# Designing a minibinder against an EarA family protein

Our starting design is a 93-residue helical minibinder that meets its target through three helices and the loops beside them. The target is an archaellum operon transcriptional activator of the EarA family from Methanocella conradii, possibly a single domain of it.

Target sequence: MKKKDKNLGREDGNDEELLLSLQSEERRKVYIYLRLIFPAWATISEIAREIKSDYRNVLGALKGDGKRYSKKLALINVDLVEYKKGMLGRYKIYLYRAKRKG

Starting binder: MSFIDRALEVIRDAEADGLEDPDEVNYAFASLLDLARGIRDRSSAAYRLVRRLVARIQRFRIEFDPDDKESLREAQELLRELRRELEELRRRQ

Predicted complex (target, then binder):
């Protein structure tokens, strides 16, 4: 019997990135809000308004900006959040949602 | 700070981020439209530029597709055009 499951080893590496990602207060606030409204989708402007933050900070938390917010640890890139093309009125725009576990 | 200066700041901030993210493009355009709504002096050359700017941005946003790289490139070109026009107007003041 294998002492360590191969999946457990991968989850350990994934868990490290998830923990590092959520060390940011901004990324935590964004993720918690998206979890709260799941399965609903939200625009960046909605998220920013609801968590009382700035648009650029929310964008940085979701996708990274290469300066204050790591792209490697962005919520999209650690697989905590997903996005799709949607509509805001007549405008095509990206919408964001927490990823479902399982 | 004047409309021209604030609009240039919006465009420069977006350009500093590279304008490779469609969300940055949408934010820049929305910010410019917000600034335009605040213009009080309707007799100025700045107001006439604002009217043209608003019309161009509104038309572009309806057709903008965040998944389309050509659409993103067109947005970058529009922002560069607007920056040049705003800089020229500022020089004449």
């Amino acid at each position: 019997m294998k002492k360590k499951d191969k999946n457990l080893g991968r989850e350990d590496g994934n868990d490290e990135e998830l923990l590092l990602s959520l060390q940011s207060e901004e990324r935590r606030k964004v993720y918690i809000y998206l979890r709260l409204i799941f399965p609903a989708w939200a625009t960046i402007s909605e998220i920013a308004r609801e968590i009382k933050s700035d648009y650029r900070n929310v964008l940085g938390a979701l996708k990274g900006d290469g300066k204050r917010y790591s792209k490697k640890l962005a919520l999209i890139n650690v697989d905590l959040v997903e996005y799709k093309k949607g509509m805001l009125g007549r405008y095509k725009i990206y919408l964001y949602r927490a990823k479902r576990k399982g | 700070m004047s409309f021209i200066d604030r609009a240039l700041e919006v465009i420069r901030d977006a350009e500093a981020d590279g304008l490779e993210d469609p969300d940055e493009v949408n934010y820049a355009f929305a910010s410019l439209l917000d600034l335009a709504r605040g213009i009080r002096d309707r007799s100025s050359a700045a107001y006439r530029l604002v009217r043209r700017l608003v019309a161009r941005i509104q038309r572009f946003r309806i057709e903008f597709d965040p998944d389309d790289k050509e659409s993103l490139r067109e947005a970058q070109e529009l922002l560069r055009e607007l920056r040049r026009e705003l800089e020229e107007l500022r020089r004449r003041q």

Every structure and effect here comes from computation, and no binding has been measured.

The binder's Asp17, Asp21, Asp23 and Glu24 form salt bridges with the target's Arg56 and Lys63. Further along, binder residues 61 to 67 lie against the target's Lys85 and Arg90 to Tyr94. All mutations are in the binder, and each candidate is compared with the parent sequence, the best design so far.

## 1. Position 66

Does proline 66 to glycine help or hurt binding?

Prediction: It hurts badly, leaving no reliable pose. Pro66 packs against the target's Lys85, Lys92, Ile93 and Tyr94, with a backbone hydrogen bond to Tyr94. Glycine removes the ring and probably loosens the loop.

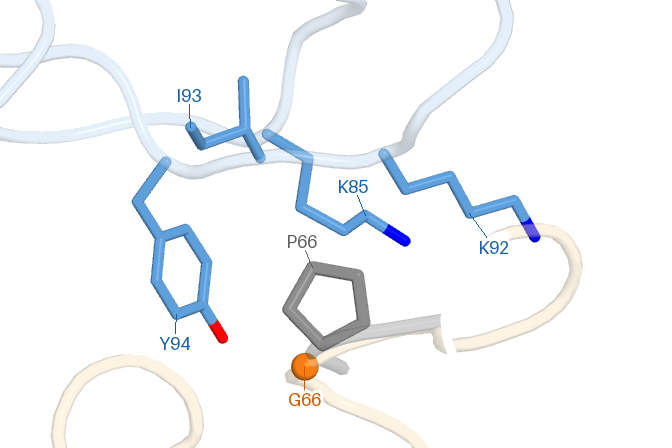
Proline 66 to glycine by the target's Lys85, Lys92, Ile93 and Tyr94, with the old side chain gray, the new orange and the target blue. Each close-up shows one of several predicted models, with close polar atoms joined by dashes; a bond that most other predictions lack is treated as absent in the text.

## 2. Positions 13, 22 and 27

With aspartate 13 to methionine, proline 22 to methionine and tyrosine 27 to glutamine, does binding go down?

Prediction: Yes, steeply, and the placement becomes uncertain. Asp13 only grazes the target's Arg56, but Pro22 rests on its Tyr94 and Tyr27 on its Tyr55 and Arg56. Losing those rings may be the cost.

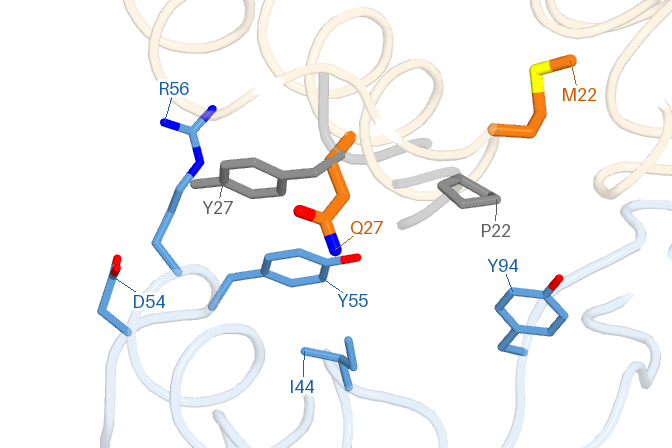
Tyrosine 27 to glutamine and proline 22 to methionine, overlaid on the parent pose near the target's Tyr55, Arg56 and Tyr94.

## 3. Positions 61, 62 and 66

How does a candidate with arginine 61 to isoleucine, isoleucine 62 to tryptophan and proline 66 to leucine compare?

Prediction: It binds far more weakly, without a convincing pose. Arg61 and Ile62 normally lean on the target's Tyr91. Losing Pro66 again is suspect, though not isolated here.

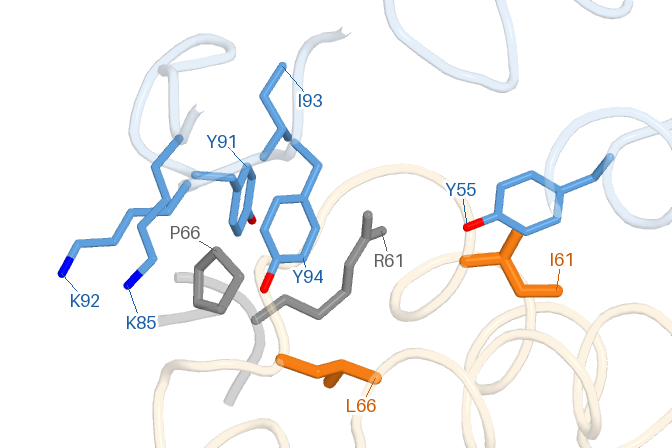
Proline 66 to leucine and arginine 61 to isoleucine near the target's Lys85, Tyr91 and Tyr94.

## 4. Positions 13, 27 and 62

Do aspartate 13 to serine, tyrosine 27 to methionine and isoleucine 62 to phenylalanine help or hurt?

Prediction: They hurt greatly, and no dependable complex emerges. Methionine lacks Tyr27's flat face, and phenylalanine may crowd the target's Arg90 and Tyr91, where Ile62 sits.

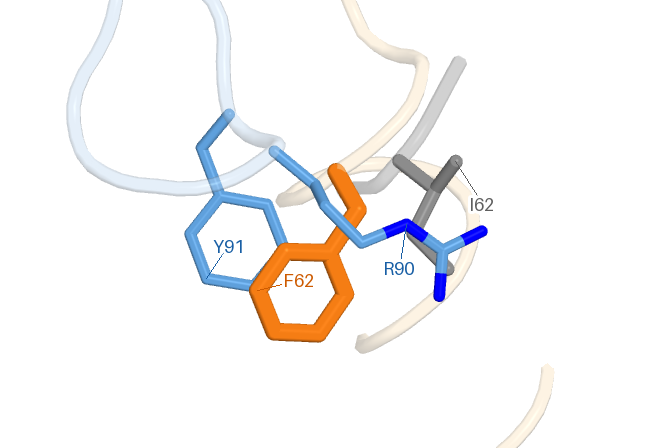
Isoleucine 62 to phenylalanine, overlaid on the parent pose by the target's Arg90 and Tyr91.

## 5. Positions 14, 23 and 67

After alanine 14 to tryptophan, aspartate 23 to valine and aspartate 67 to glutamine, does binding fall?

Prediction: Yes, sharply, with the pose in doubt. Asp23 bonds to the target's Lys63 and Tyr96, and Asp67 to its Lys85 and Tyr94. Neither replacement can form a salt bridge, and tryptophan adds bulk near the target's Arg56; any of these could contribute.

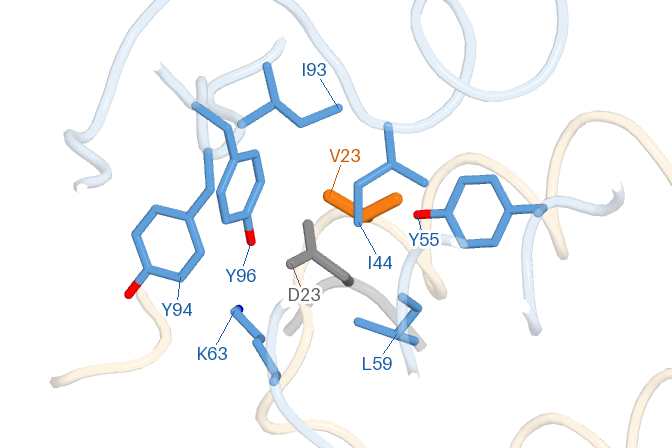
Aspartate 23 to valine, overlaid on the parent pose among the target's Ile44, Tyr55, Leu59, Lys63 and Tyr96.

## 6. Position 61

How does the arginine 61 to methionine candidate bind?

Prediction: Much as the parent does. Both side chains lie against the target's Tyr91, suggesting that this contact needs no positive charge.

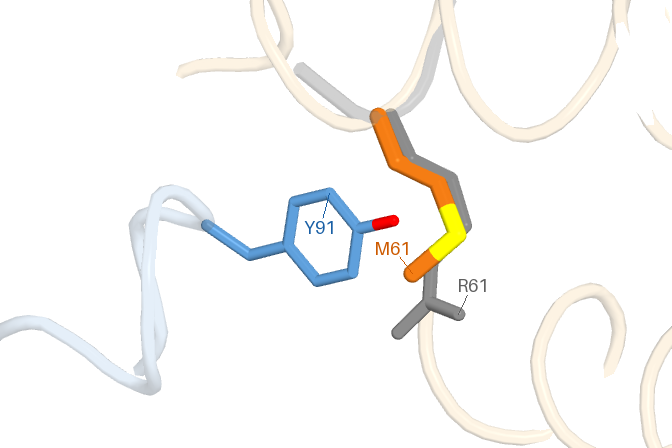
Arginine 61 to methionine beside the target's Tyr91.

## 7. Position 30

Does alanine 30 to leucine help or hurt?

Prediction: It helps. Alanine makes no lasting target contact, whereas leucine just reaches the target's Ser45 and Tyr55, and the binder's Asn26 gains a hydrogen bond to Tyr55. The larger side chain may settle helix 2 against the target. This becomes the parent sequence.

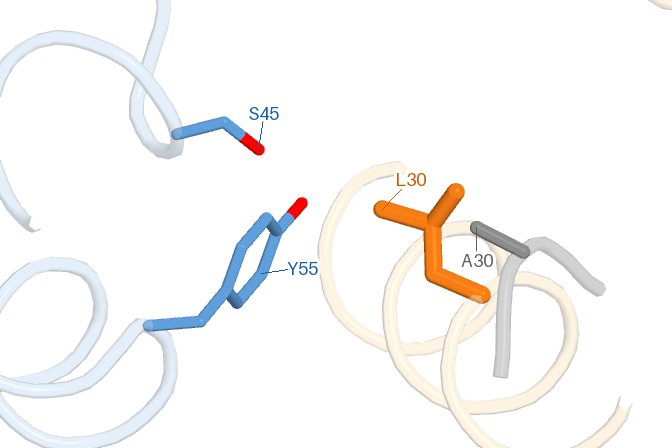
Alanine 30 to leucine near the target's Ser45 and Tyr55.

## 8. Position 5

Does aspartate 5 to glutamate lower binding?

Prediction: Yes, by a wide margin. Neither residue holds a contact with the target, so the interface offers no explanation.

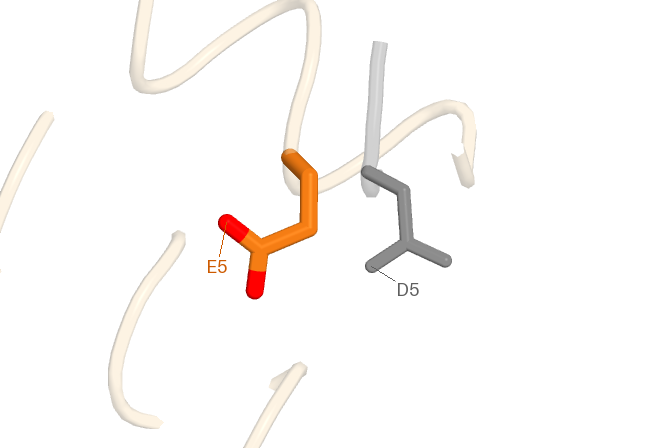
Aspartate 5 to glutamate, with no target residue close enough to show.

## 9. Positions 16, 64 and 67

How does a candidate with alanine 16 to leucine, phenylalanine 64 to valine and aspartate 67 to glycine fare?

Prediction: It binds far more weakly and has no trustworthy pose. Ala16 is off the interface, and Phe64 only brushes the target's Lys92. Losing Asp67's salt bridge to the target's Lys85 is one plausible cause.

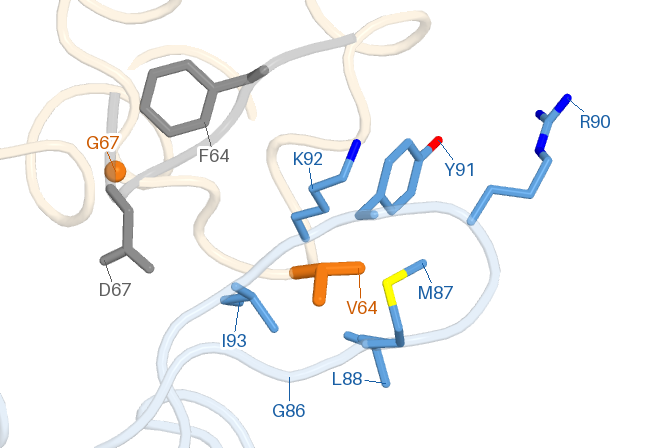
Aspartate 67 to glycine and phenylalanine 64 to valine, overlaid on the parent pose near the target's Arg90 to Ile93.

## 10. Positions 47, 48 and 76

Do tyrosine 47 to glycine, arginine 48 to glutamate and glutamine 76 to arginine help or hurt?

Prediction: Together they help. These positions in helices 3 and 4 have no steady target contact before or after, so the gain is unexplained. All three mutations enter the parent sequence.

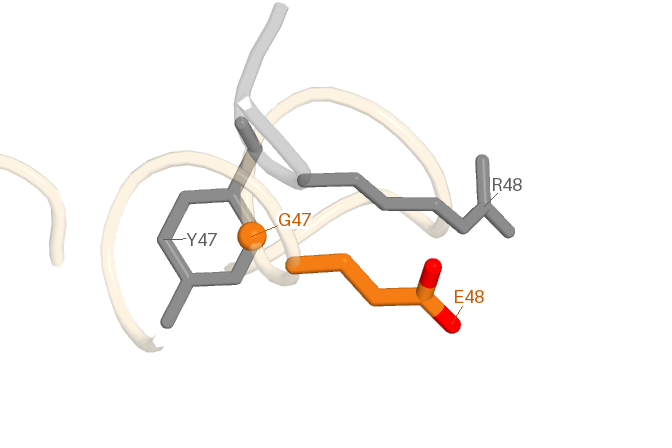
Tyrosine 47 to glycine and arginine 48 to glutamate, with no target residue in range.

## 11. Positions 24, 61 and 62

With glutamate 24 to aspartate, arginine 61 to leucine and isoleucine 62 to glutamate, does binding drop?

Prediction: Yes, it drops. In the current parent, Glu24 merely grazes the target's Leu59. Asp24 and Glu62 form salt bridges with the target's Arg56 and Arg90, Leu61 stays on its Tyr91, and some new packing appears elsewhere. However, the binder's Asn26 and Gln58 lose hydrogen bonds to the target's Tyr55 and Tyr91, and Tyr27 slips off Arg56. Those losses apparently outweigh the gains.

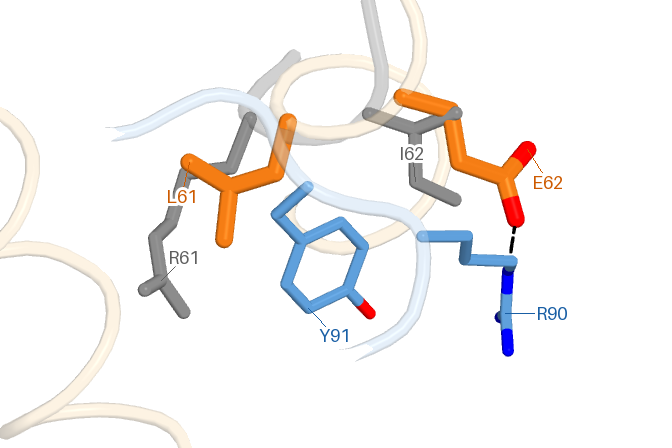
Isoleucine 62 to glutamate and arginine 61 to leucine by the target's Arg90 and Tyr91.

## 12. Positions 23, 58 and 61

How does a candidate with aspartate 23 to glutamate, glutamine 58 to tyrosine and arginine 61 to aspartate bind?

Prediction: Much more weakly, with no assured placement. Glutamate keeps the charge but may be too long for Asp23's niche by the target's Ile44 and Leu59. The other mutations replace two partners of the target's Tyr91, so the cause remains open.

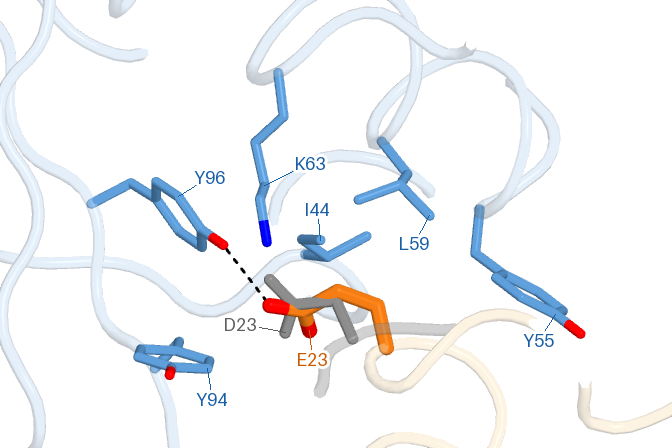
Aspartate 23 to glutamate among the target's Ile44, Tyr55, Leu59, Lys63 and Tyr96.

## 13. Positions 61, 62 and 67

Do arginine 61 to glutamine, isoleucine 62 to glutamine and aspartate 67 to threonine help or hurt?

Prediction: They hurt severely, leaving the pose unresolved. The packing on the target's Tyr91 may suffer, and threonine cannot supply Asp67's charge opposite its Lys85.

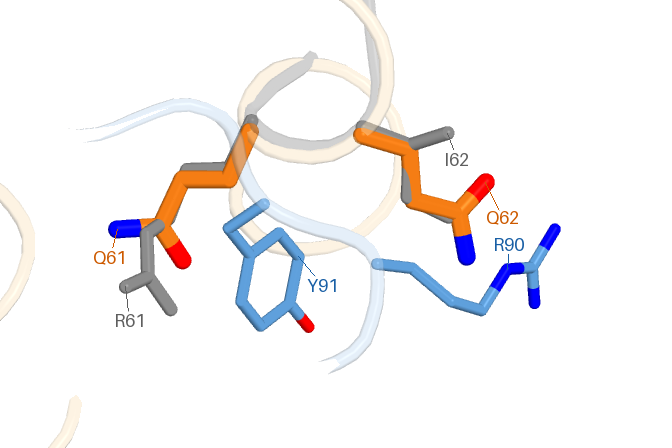
Isoleucine 62 and arginine 61 to glutamine, overlaid on the parent pose by the target's Arg90 and Tyr91.

## 14. Positions 43, 46 and 62

Do serine 43 to glycine, alanine 46 to aspartate and isoleucine 62 to glutamate reduce binding?

Prediction: No, it stays about level. Positions 43 and 46 remain off the interface. Glu62 keeps isoleucine's packing on the target's Arg90 and Tyr91 and adds a salt bridge to Arg90, without net benefit.

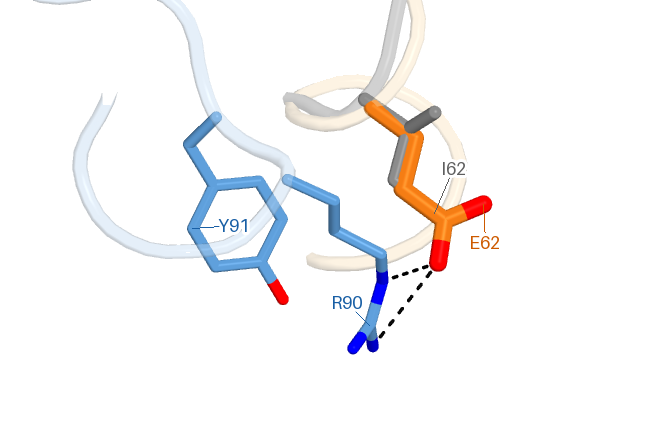
Isoleucine 62 to glutamate beside the target's Arg90 and Tyr91.

## 15. Position 62

How does isoleucine 62 to glutamate compare on its own?

Prediction: It binds about as well as the parent. Glu62 still rests on the target's Tyr91 but loses contact with Arg90. Glutamate thus seems tolerated, although its salt bridge is unreliable.

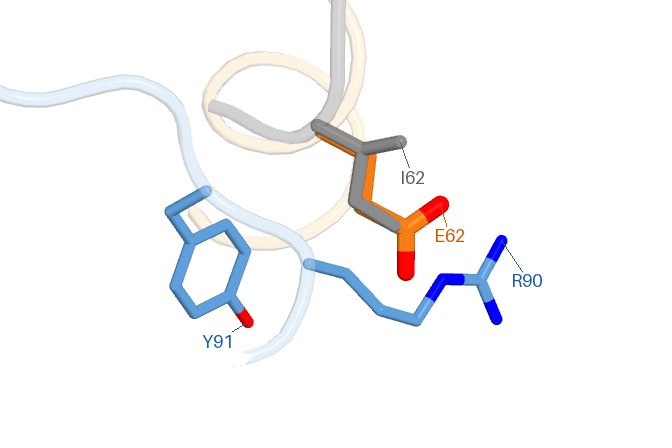
The single mutation isoleucine 62 to glutamate, with the target's Arg90 and Tyr91.

## 16. Positions 22, 24 and 61

Do proline 22 to tyrosine, glutamate 24 to leucine and arginine 61 to glutamine help or hurt?

Prediction: They hurt heavily, and no credible pose remains. Tyrosine may not fit where Pro22 meets the target's Tyr94, leucine removes an acid near its Arg56, and glutamine changes the contact with its Tyr91. We cannot separate these effects.

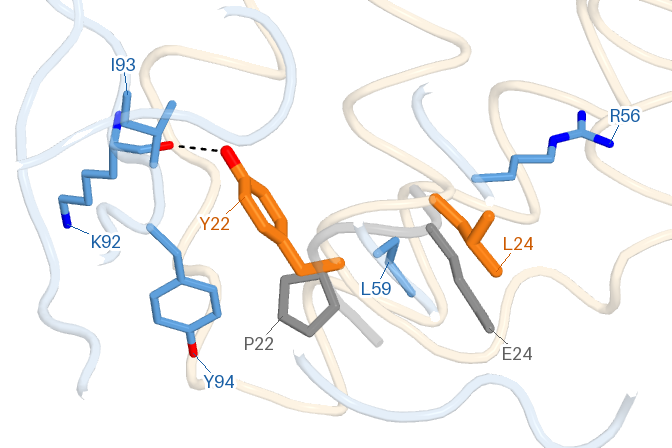
Proline 22 to tyrosine and glutamate 24 to leucine near the target's Arg56, Leu59 and Tyr94.

## 17. Position 71

After serine 71 to aspartate, does binding decline?

Prediction: Yes, it declines. Neither side chain at this helix 4 position engages the target, so the contacts do not account for the loss.

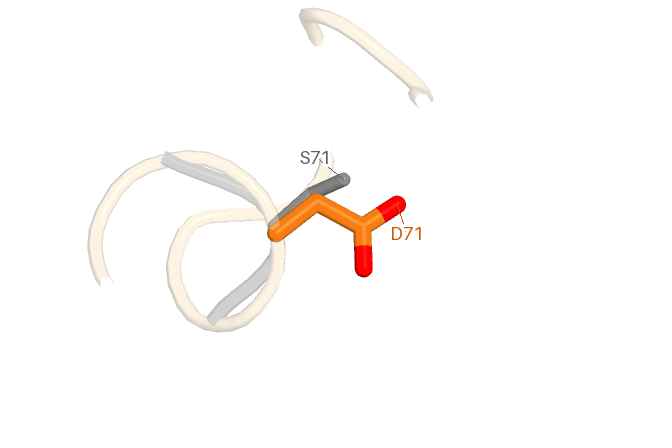
Serine 71 to aspartate, with no target residue nearby.

## What the target wants

The best design is candidate 10, carrying alanine 30 to leucine, tyrosine 47 to glycine, arginine 48 to glutamate and glutamine 76 to arginine. It is predicted to bind far better than the starting design, with a confidently modelled interface.

Final binder: MSFIDRALEVIRDAEADGLEDPDEVNYAFLSLLDLARGIRDRSSAAGELVRRLVARIQRFRIEFDPDDKESLREARELLRELRRELEELRRRQ

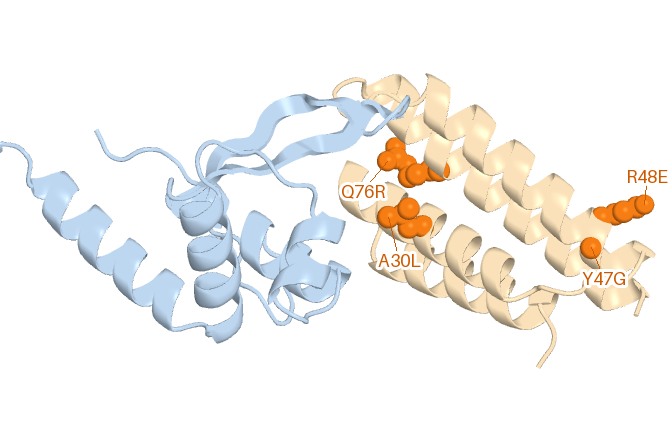
The final complex, with the target pale blue, the binder pale orange and the mutated side chains as orange spheres.

The predictions favor acids facing the target's basic residues: the binder's Asp17 toward Arg56 and Lys67, Asp21 and Asp23 toward Lys63, and Asp65 and Asp67 toward Lys85. They also favor close packing on the target's tyrosines, with Pro22 and Pro66 on Tyr94, and Tyr27 and Leu30 by Tyr55. The binder's Asn26 and Gln58 add hydrogen bonds to Tyr55 and Tyr91. Its positions 61 and 62 need to cover Tyr91, but accept methionine and glutamate respectively.

The predictions argue against replacing Pro66. Changes to Pro22, Asp23, Tyr27 or Asp67, and aromatic residues at 62, also look risky, though these are only tested alongside other mutations. Avoid trading existing hydrogen bonds and packing for extra salt bridges, and do not assume that positions away from the target, such as 5 and 71, are free to change.